The surface this binder covers is a patch of helices and neighbouring loops on a ferredoxin from Rhodospirillaceae. The binder is a helical miniprotein of 71 residues. All structures and shifts in binding here come from computation, not experiment.

Target sequence: MTDRAIYPADLATACTKKAGQKYQPSNGTEGWCFIEAWCVDCARDAAHRADPALGDGCAILATTMALRVDDEDYPIEWQFGPDGQPRCTAFTAEGMPERCHHTDDLFGGGS

Starting binder: QNFLPFFKRQLKYIKKKYGKKVDKEEVERLYEEALELIKEIAEKLSPYDAYDDMKEVLRRFRRLIEELRRR

A model of the two together, with the target as the first chain:
Amino acid sequence: MTDRAIYPADLATACTKKAGQKYQPSNGTEGWCFIEAWCVDCARDAAHRADPALGDGCAILATTMALRVDDEDYPIEWQFGPDGQPRCTAFTAEGMPERCHHTDDLFGGGS
Amino acid sequence: QNFLPFFKRQLKYIKKKYGKKVDKEEVERLYEEALELIKEIAEKLSPYDAYDDMKEVLRRFRRLIEELRRR
């Protein structure tokens, strides 16, 4: 159970049939609600939050803003969940690793 | 509240992702044009009203870079 739900219960129930399908916010209010529910707590966007002018932002967020949902490259990570709520499947709580460094880096540092 | 840095970062990401192996001077020209549009949007609209207009700027920028790649 997460408190990141942005749809009221009846809308979420209607969207359970879309589980796993790509999600794009229907308007700007919904878009910012989703960003506030997911991206503001996500490690993938943490550098941007720390330095809005220079910090790298989340690549998934940037791509969802640049493509239409019917584009084959539109990120699947923004999708309807099994409960019908929009979600980001790549969400990583701040303080958790986004991705490991390449294993060569680990071997390169192995003395 | 100033949400311009948020929109600029999205634009910079698109430049980096789609501008590889494209004439850097032309990409930078398109970037500066898109940035000016983003600034105009941010001056005139709240973040909630700006979302769709911002997405259109980002989509056009990506499309124009792809057109340069084909030249």

Each design makes changes to the binder and is compared with the reference, the best design up to that point.

Problem: Would you expect R9→T and K12→R to loosen the starting binder's hold on the target?

Solution: No, the predicted hold tightens greatly, and this becomes the reference. The starting binder cannot be placed reliably, so there are no old contacts to compare. In helix 1, T9 now touches and hydrogen-bonds to target H48 and bonds to the backbone of target P52. Binder R12 lies against target L54 and bonds to the backbone of A53, L54 and G55. Arginine's several donors plausibly suit this loop, though the two changes share the credit.

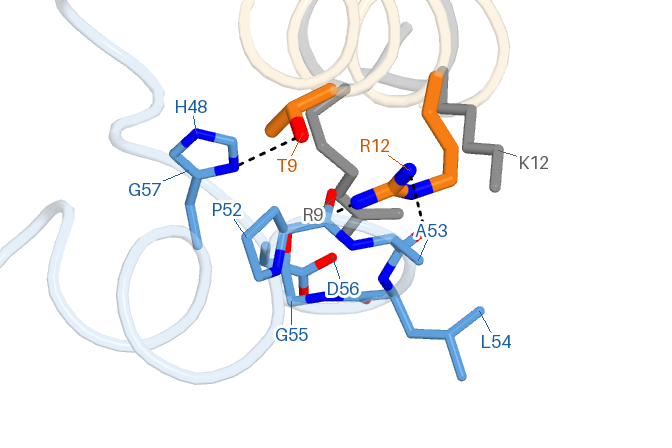
R9→T and K12→R near target H48 and P52 through G57, with old side chains gray, new ones orange and target residues blue. Only one of the repeated predictions is pictured each time, with dashes for its possible hydrogen bonds; some don't hold up in repeat predictions, and the text doesn't count them.

Problem: Is the variant with Y48→I and Y51→G worth pursuing for binding?

Solution: No, it is predicted to bind far worse. In the reference's helix 3, Y48 rests on target T29 and W32, while Y51 covers target G28, G31, W32 and M65. Without these rings the binder has no dependable placement. Glycines leave a helix surface open, and broad aromatic side chains probably fill that space well.

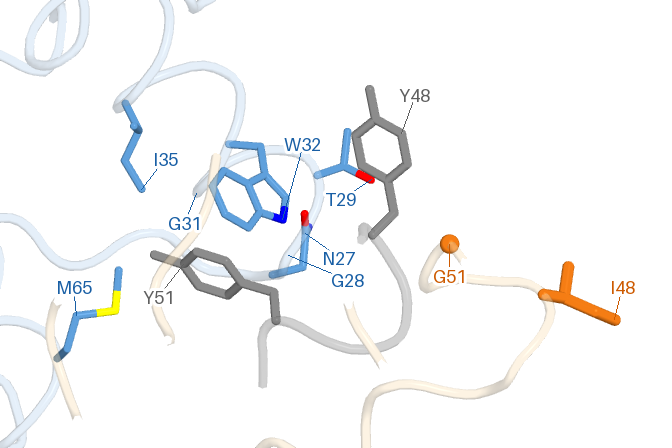
Y48→I and Y51→G laid onto the reference's pose, near target G28, T29, G31, W32 and M65.

Problem: Do R59→V and L64→E undermine what the reference does well?

Solution: No, they improve predicted binding and are both carried forward. Binder R59, in helix 3, touches target A66 and R68, bringing two positive charges together. Valine keeps the A66 contact and presumably relieves the repulsion. Binder position 64 makes no lasting contact before or after, and its contribution is not isolated. Elsewhere, binder R62 gains a salt bridge to target D71, binder K55 bonds to the backbone of target T64, and binder F7 replaces F6 against target M65.

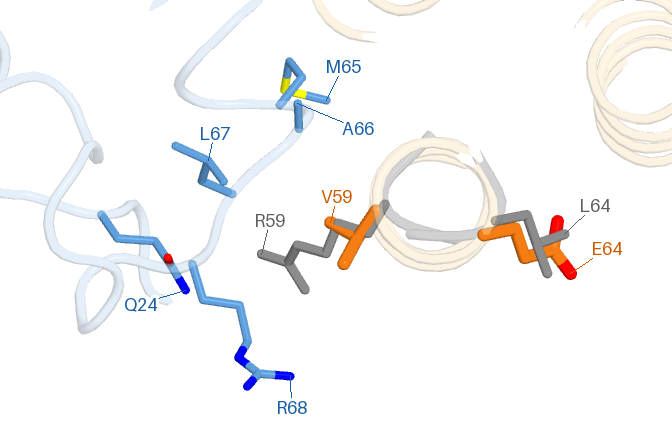
R59→V and L64→E, with target A66, L67 and R68.

Problem: Would you expect I14→R to weaken the binder's grip?

Solution: Yes, sharply in the prediction, so I14 stays. This helix 1 isoleucine sits against target A66, whereas the arginine variant finds no convincing position on the target. An alanine's methyl group offers nothing to offset a charge, so the spot probably needs a nonpolar partner.

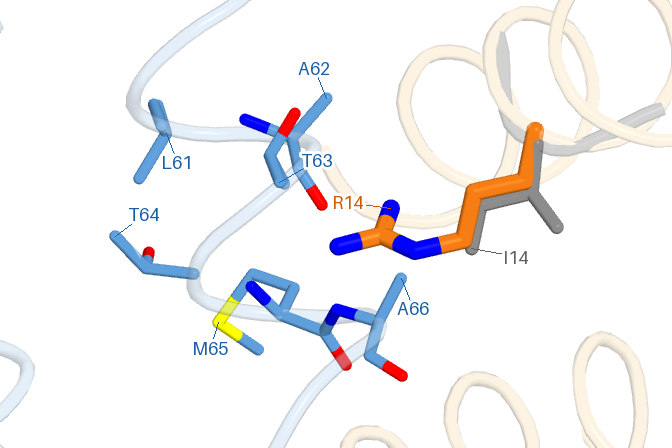
I14→R laid onto the reference's pose, beside target L61 through A66.

Problem: Is the variant with V59→T and R62→A worth pursuing?

Solution: Not for binding, which is predicted to stay about level, so the reference stands. Both helix 3 positions still touch target A66. Alanine gives up R62's hydrogen bond to that residue's backbone, its contact with target L67 and its salt bridge to target D71. Binder T59, however, adds hydrogen bonds to the backbone of target M65. These gains and losses, with other shifts along the interface, may cancel.

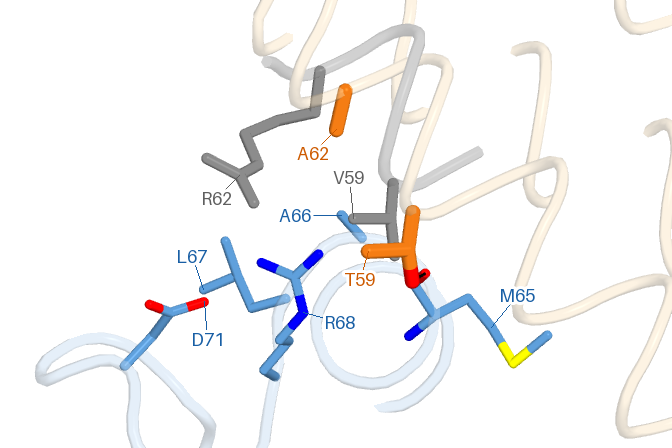
V59→T and R62→A beside target M65 through R68 and D71.

Problem: Do Y51→V and D52→Q undercut the reference?

Solution: Yes, predicted binding falls a long way, and both are dropped. Valine reaches only target G28, leaving behind the tyrosine's contacts with G31, W32 and M65. Binder D52 only grazes target N27 and G28, while glutamine bonds to the G28 backbone. Binder F7 and P47 also lose contacts with target W32. One new hydrogen bond apparently cannot repay so much lost packing.

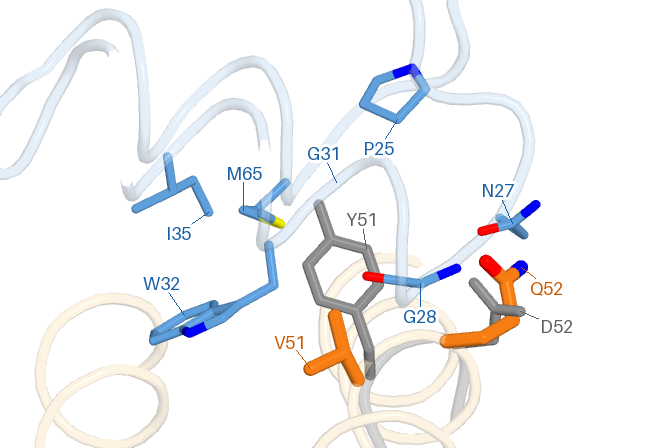
Y51→V and D52→Q near target N27, G28, G31, W32 and M65.

Problem: Would you expect R62→I and R63→Y to loosen the hold?

Solution: Yes, the modelled hold is far weaker, and the reference remains. Binder R63 lies near the like-charged target R68, so replacing it might seem helpful. But isoleucine cannot reproduce binder R62's side-chain bonds to target A66 and D71. The variant has no trustworthy pose, leaving the responsibility of each change unclear.

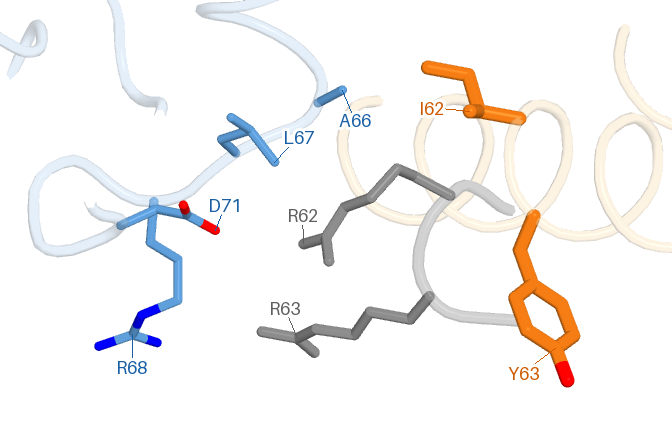
R62→I and R63→Y with target A66, L67, R68 and D71.

Problem: Is the Y51→W variant worth pursuing for binding?

Solution: Yes, it is predicted to bind better and becomes the reference. Tryptophan keeps the tyrosine's contacts with target G28, G31, W32 and M65 and extends to I35. The larger ring likely covers this nonpolar patch more fully. Binder Q10 also meets target L61, and binder V59 reaches target L67.

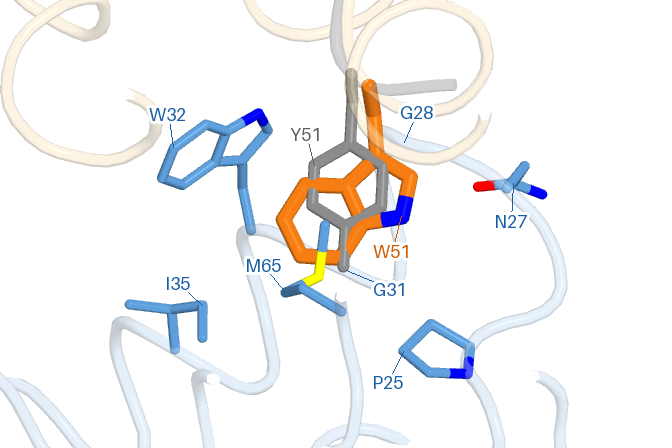
Y51→W among target G28, G31, W32, I35 and M65.

Problem: Do F7→L and R62→I undermine the reference's strengths?

Solution: Yes, predicted binding is far worse, and neither is kept. F7, in helix 1, spans target W32 and M65, but leucine holds on to neither, perhaps for lack of reach. Binder I62 touches target A66 without arginine's backbone bond or L67 contact. Binder K55 also trades its bond to target Q24 for one to the M65 backbone. Either change could account for the decline.

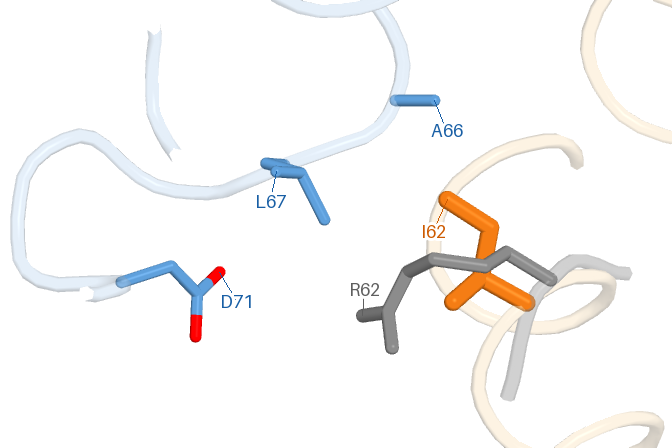
R62→I beside target A66, L67 and D71.

Problem: Would you expect E56→F and R62→D to slacken the binder's hold?

Solution: Yes, the computed hold loosens, so both are set aside. E56, in helix 3, forms a salt bridge with target R68, and phenylalanine puts no steady contact in its place. Binder D62 still touches target A66 but loses the backbone bond and the L67 contact. Removing an acid near target R68 and adding one near target D71 may both be unfavorable.

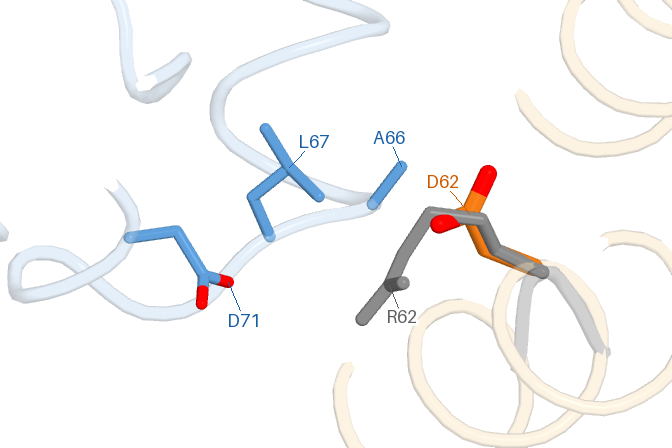
R62→D with target A66, L67 and D71.

Problem: Does the F7→Y variant merit pursuing?

Solution: Not for binding, where the prediction is essentially unchanged, so F7 stays. Tyrosine keeps the contact with target W32 but loses M65. Binder W51 picks up target P25 and N27, while binder Q10 and R62 each shed a contact. Keeping a ring against target W32 may be enough here.

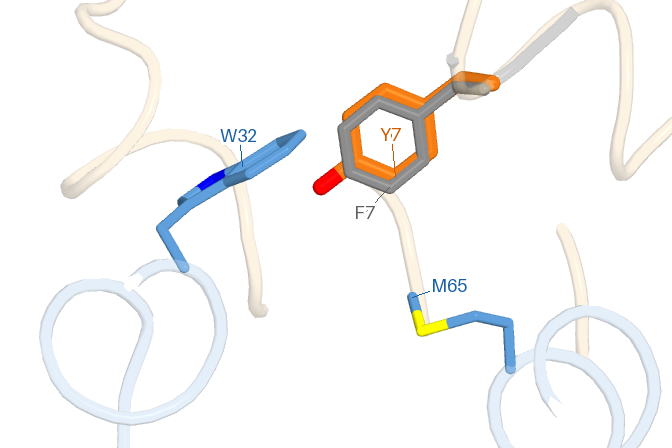
F7→Y next to target W32 and M65.

Problem: Does R12→I undo what the reference does well?

Solution: Yes, it causes a large predicted loss and is discarded. Isoleucine retains neither arginine's bonds to the backbone of target A53, L54 and G55 nor its contact with L54. Binder P5 and Q10 also lose touch with target P52 and L61, respectively. This single change suggests that the loop needs a long side chain able to donate hydrogen bonds.

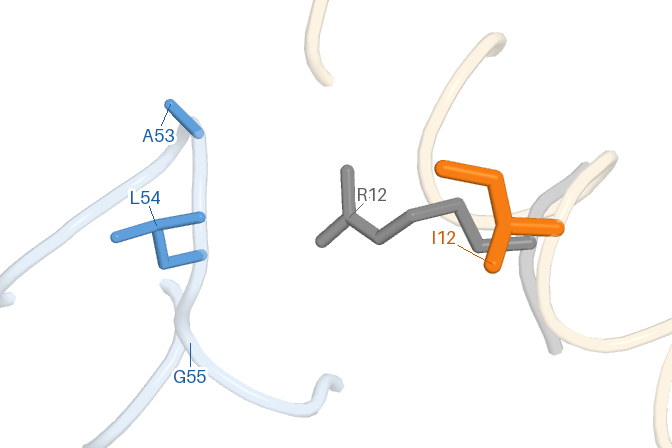
R12→I beside target A53, L54 and G55.

Problem: Would you expect L58→E and R62→K to loosen the binder's grip?

Solution: Yes, the predicted grip is much weaker, and the reference is kept. L58, in helix 3, leans on target M65, and binder R62 engages target A66 and L67. The variant cannot be positioned with confidence. A charge against methionine is a plausible cause, but lysine also differs from arginine in reach and bonding, and the effects cannot be separated.

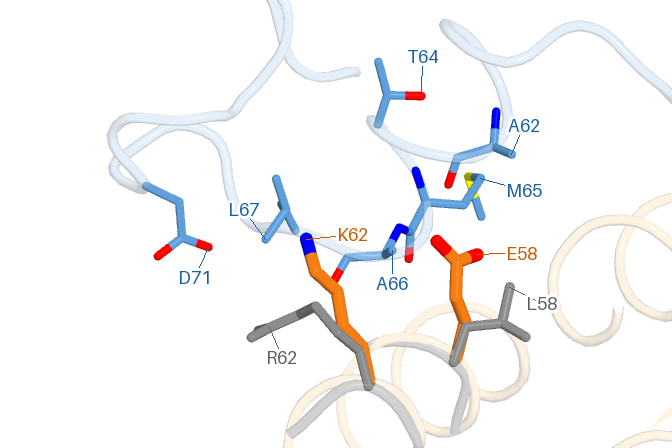
L58→E and R62→K laid onto the reference's pose, near target M65, A66, L67 and D71.

Problem: Is F3→M worth pursuing for binding?

Solution: Not on this prediction, which is about the same, so F3 remains. Near the start of helix 1, phenylalanine and methionine both rest against target W32. A flexible nonpolar side chain seems to serve as well as a ring.

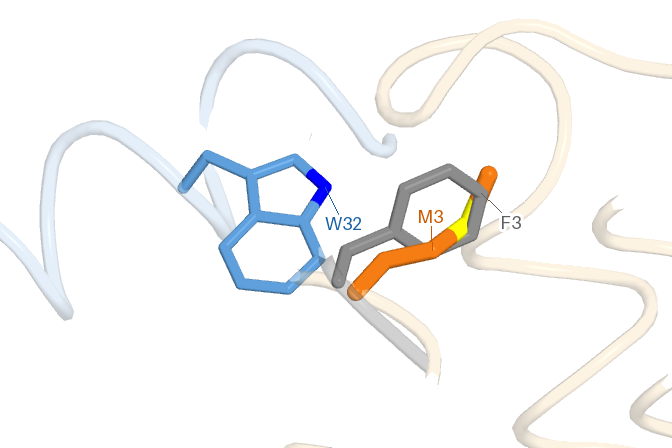
F3→M against target W32.

Problem: Does R62→W undermine the reference?

Solution: Yes, modelled binding drops steeply, and R62 stays. Tryptophan still touches target A66 and L67 but loses the bond to the A66 backbone, and binder K55 loses its bond to target Q24. Alanine also lacks arginine's bond yet is tolerated alongside V59→T, so that loss may not be the whole explanation. The rigid, bulky ring may fit poorly.

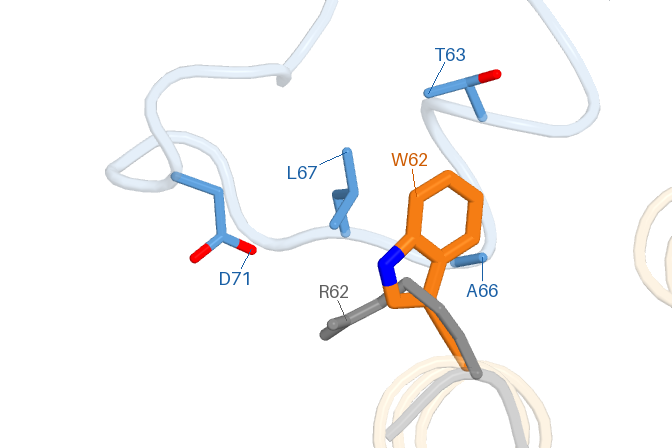
R62→W near target T63, A66, L67 and D71.

Problem: Would you expect T9→I and L58→V to loosen the hold?

Solution: Yes, the predicted hold is far looser, and neither is adopted. Isoleucine still touches target H48 but has no hydroxyl to bond with it. Binder V58 keeps target M65 and adds A66. Elsewhere, binder P5, R12 and P47 lose contacts with target P52, L54 and W32, respectively, although a few new contacts appear. The missing hydroxyl may matter, but so may the shorter valine.

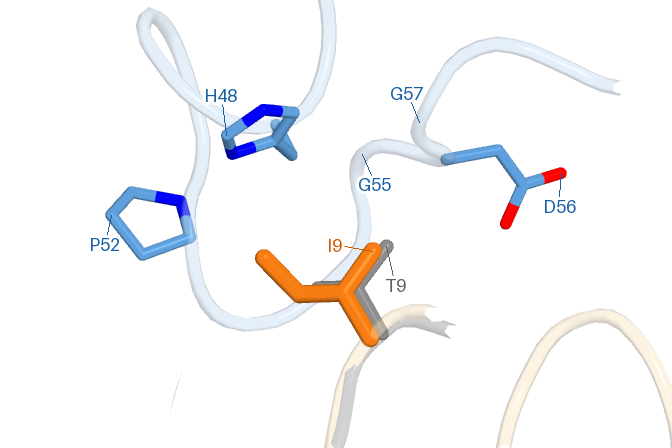
T9→I near target H48, P52, G55, D56 and G57.

The best design overall carries R9→T, K12→R, Y51→W, R59→V and L64→E, and is predicted to bind far better than the start, with a confidently modelled interface.

Final binder: QNFLPFFKTQLRYIKKKYGKKVDKEEVERLYEEALELIKEIAEKLSPYDAWDDMKEVLVRFRREIEELRRR

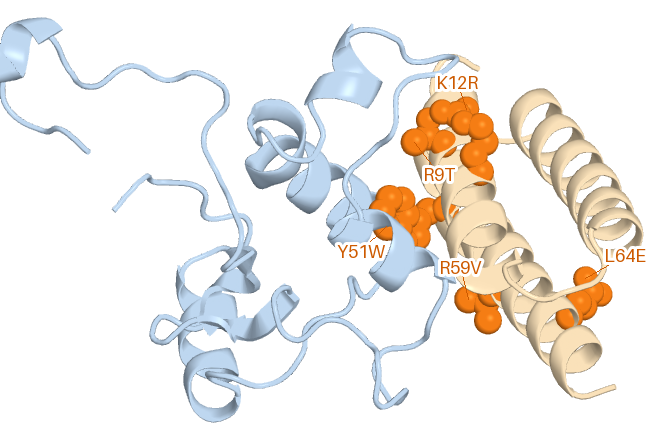
The whole final complex, with the target pale blue, the binder pale orange and the side chains that differ from the start as orange spheres.

The predictions favor broad nonpolar cover around target W32 and M65. Tryptophan does best among the residues tried at binder position 51, supported by F6, Y48 and L58. Position 7 accepts phenylalanine or tyrosine, and position 3 phenylalanine or methionine. Target A66 suits uncharged neighbours such as binder I14 and V59.

Around that core, the predictions favor polar partners, above all binder R12 for the backbone of target A53 through G55. Binder T9 pairs with target H48, E56 with target R68, and R62 with the backbone of target A66, although the support for T9 and E56 comes only from paired changes. They argue against an isoleucine at binder position 12, an arginine at 14 and a tryptophan at 62. Less certainly, they also discourage shrinking the aromatic side chains, putting a charge against target M65 and placing a positive residue at binder position 59, beside target R68.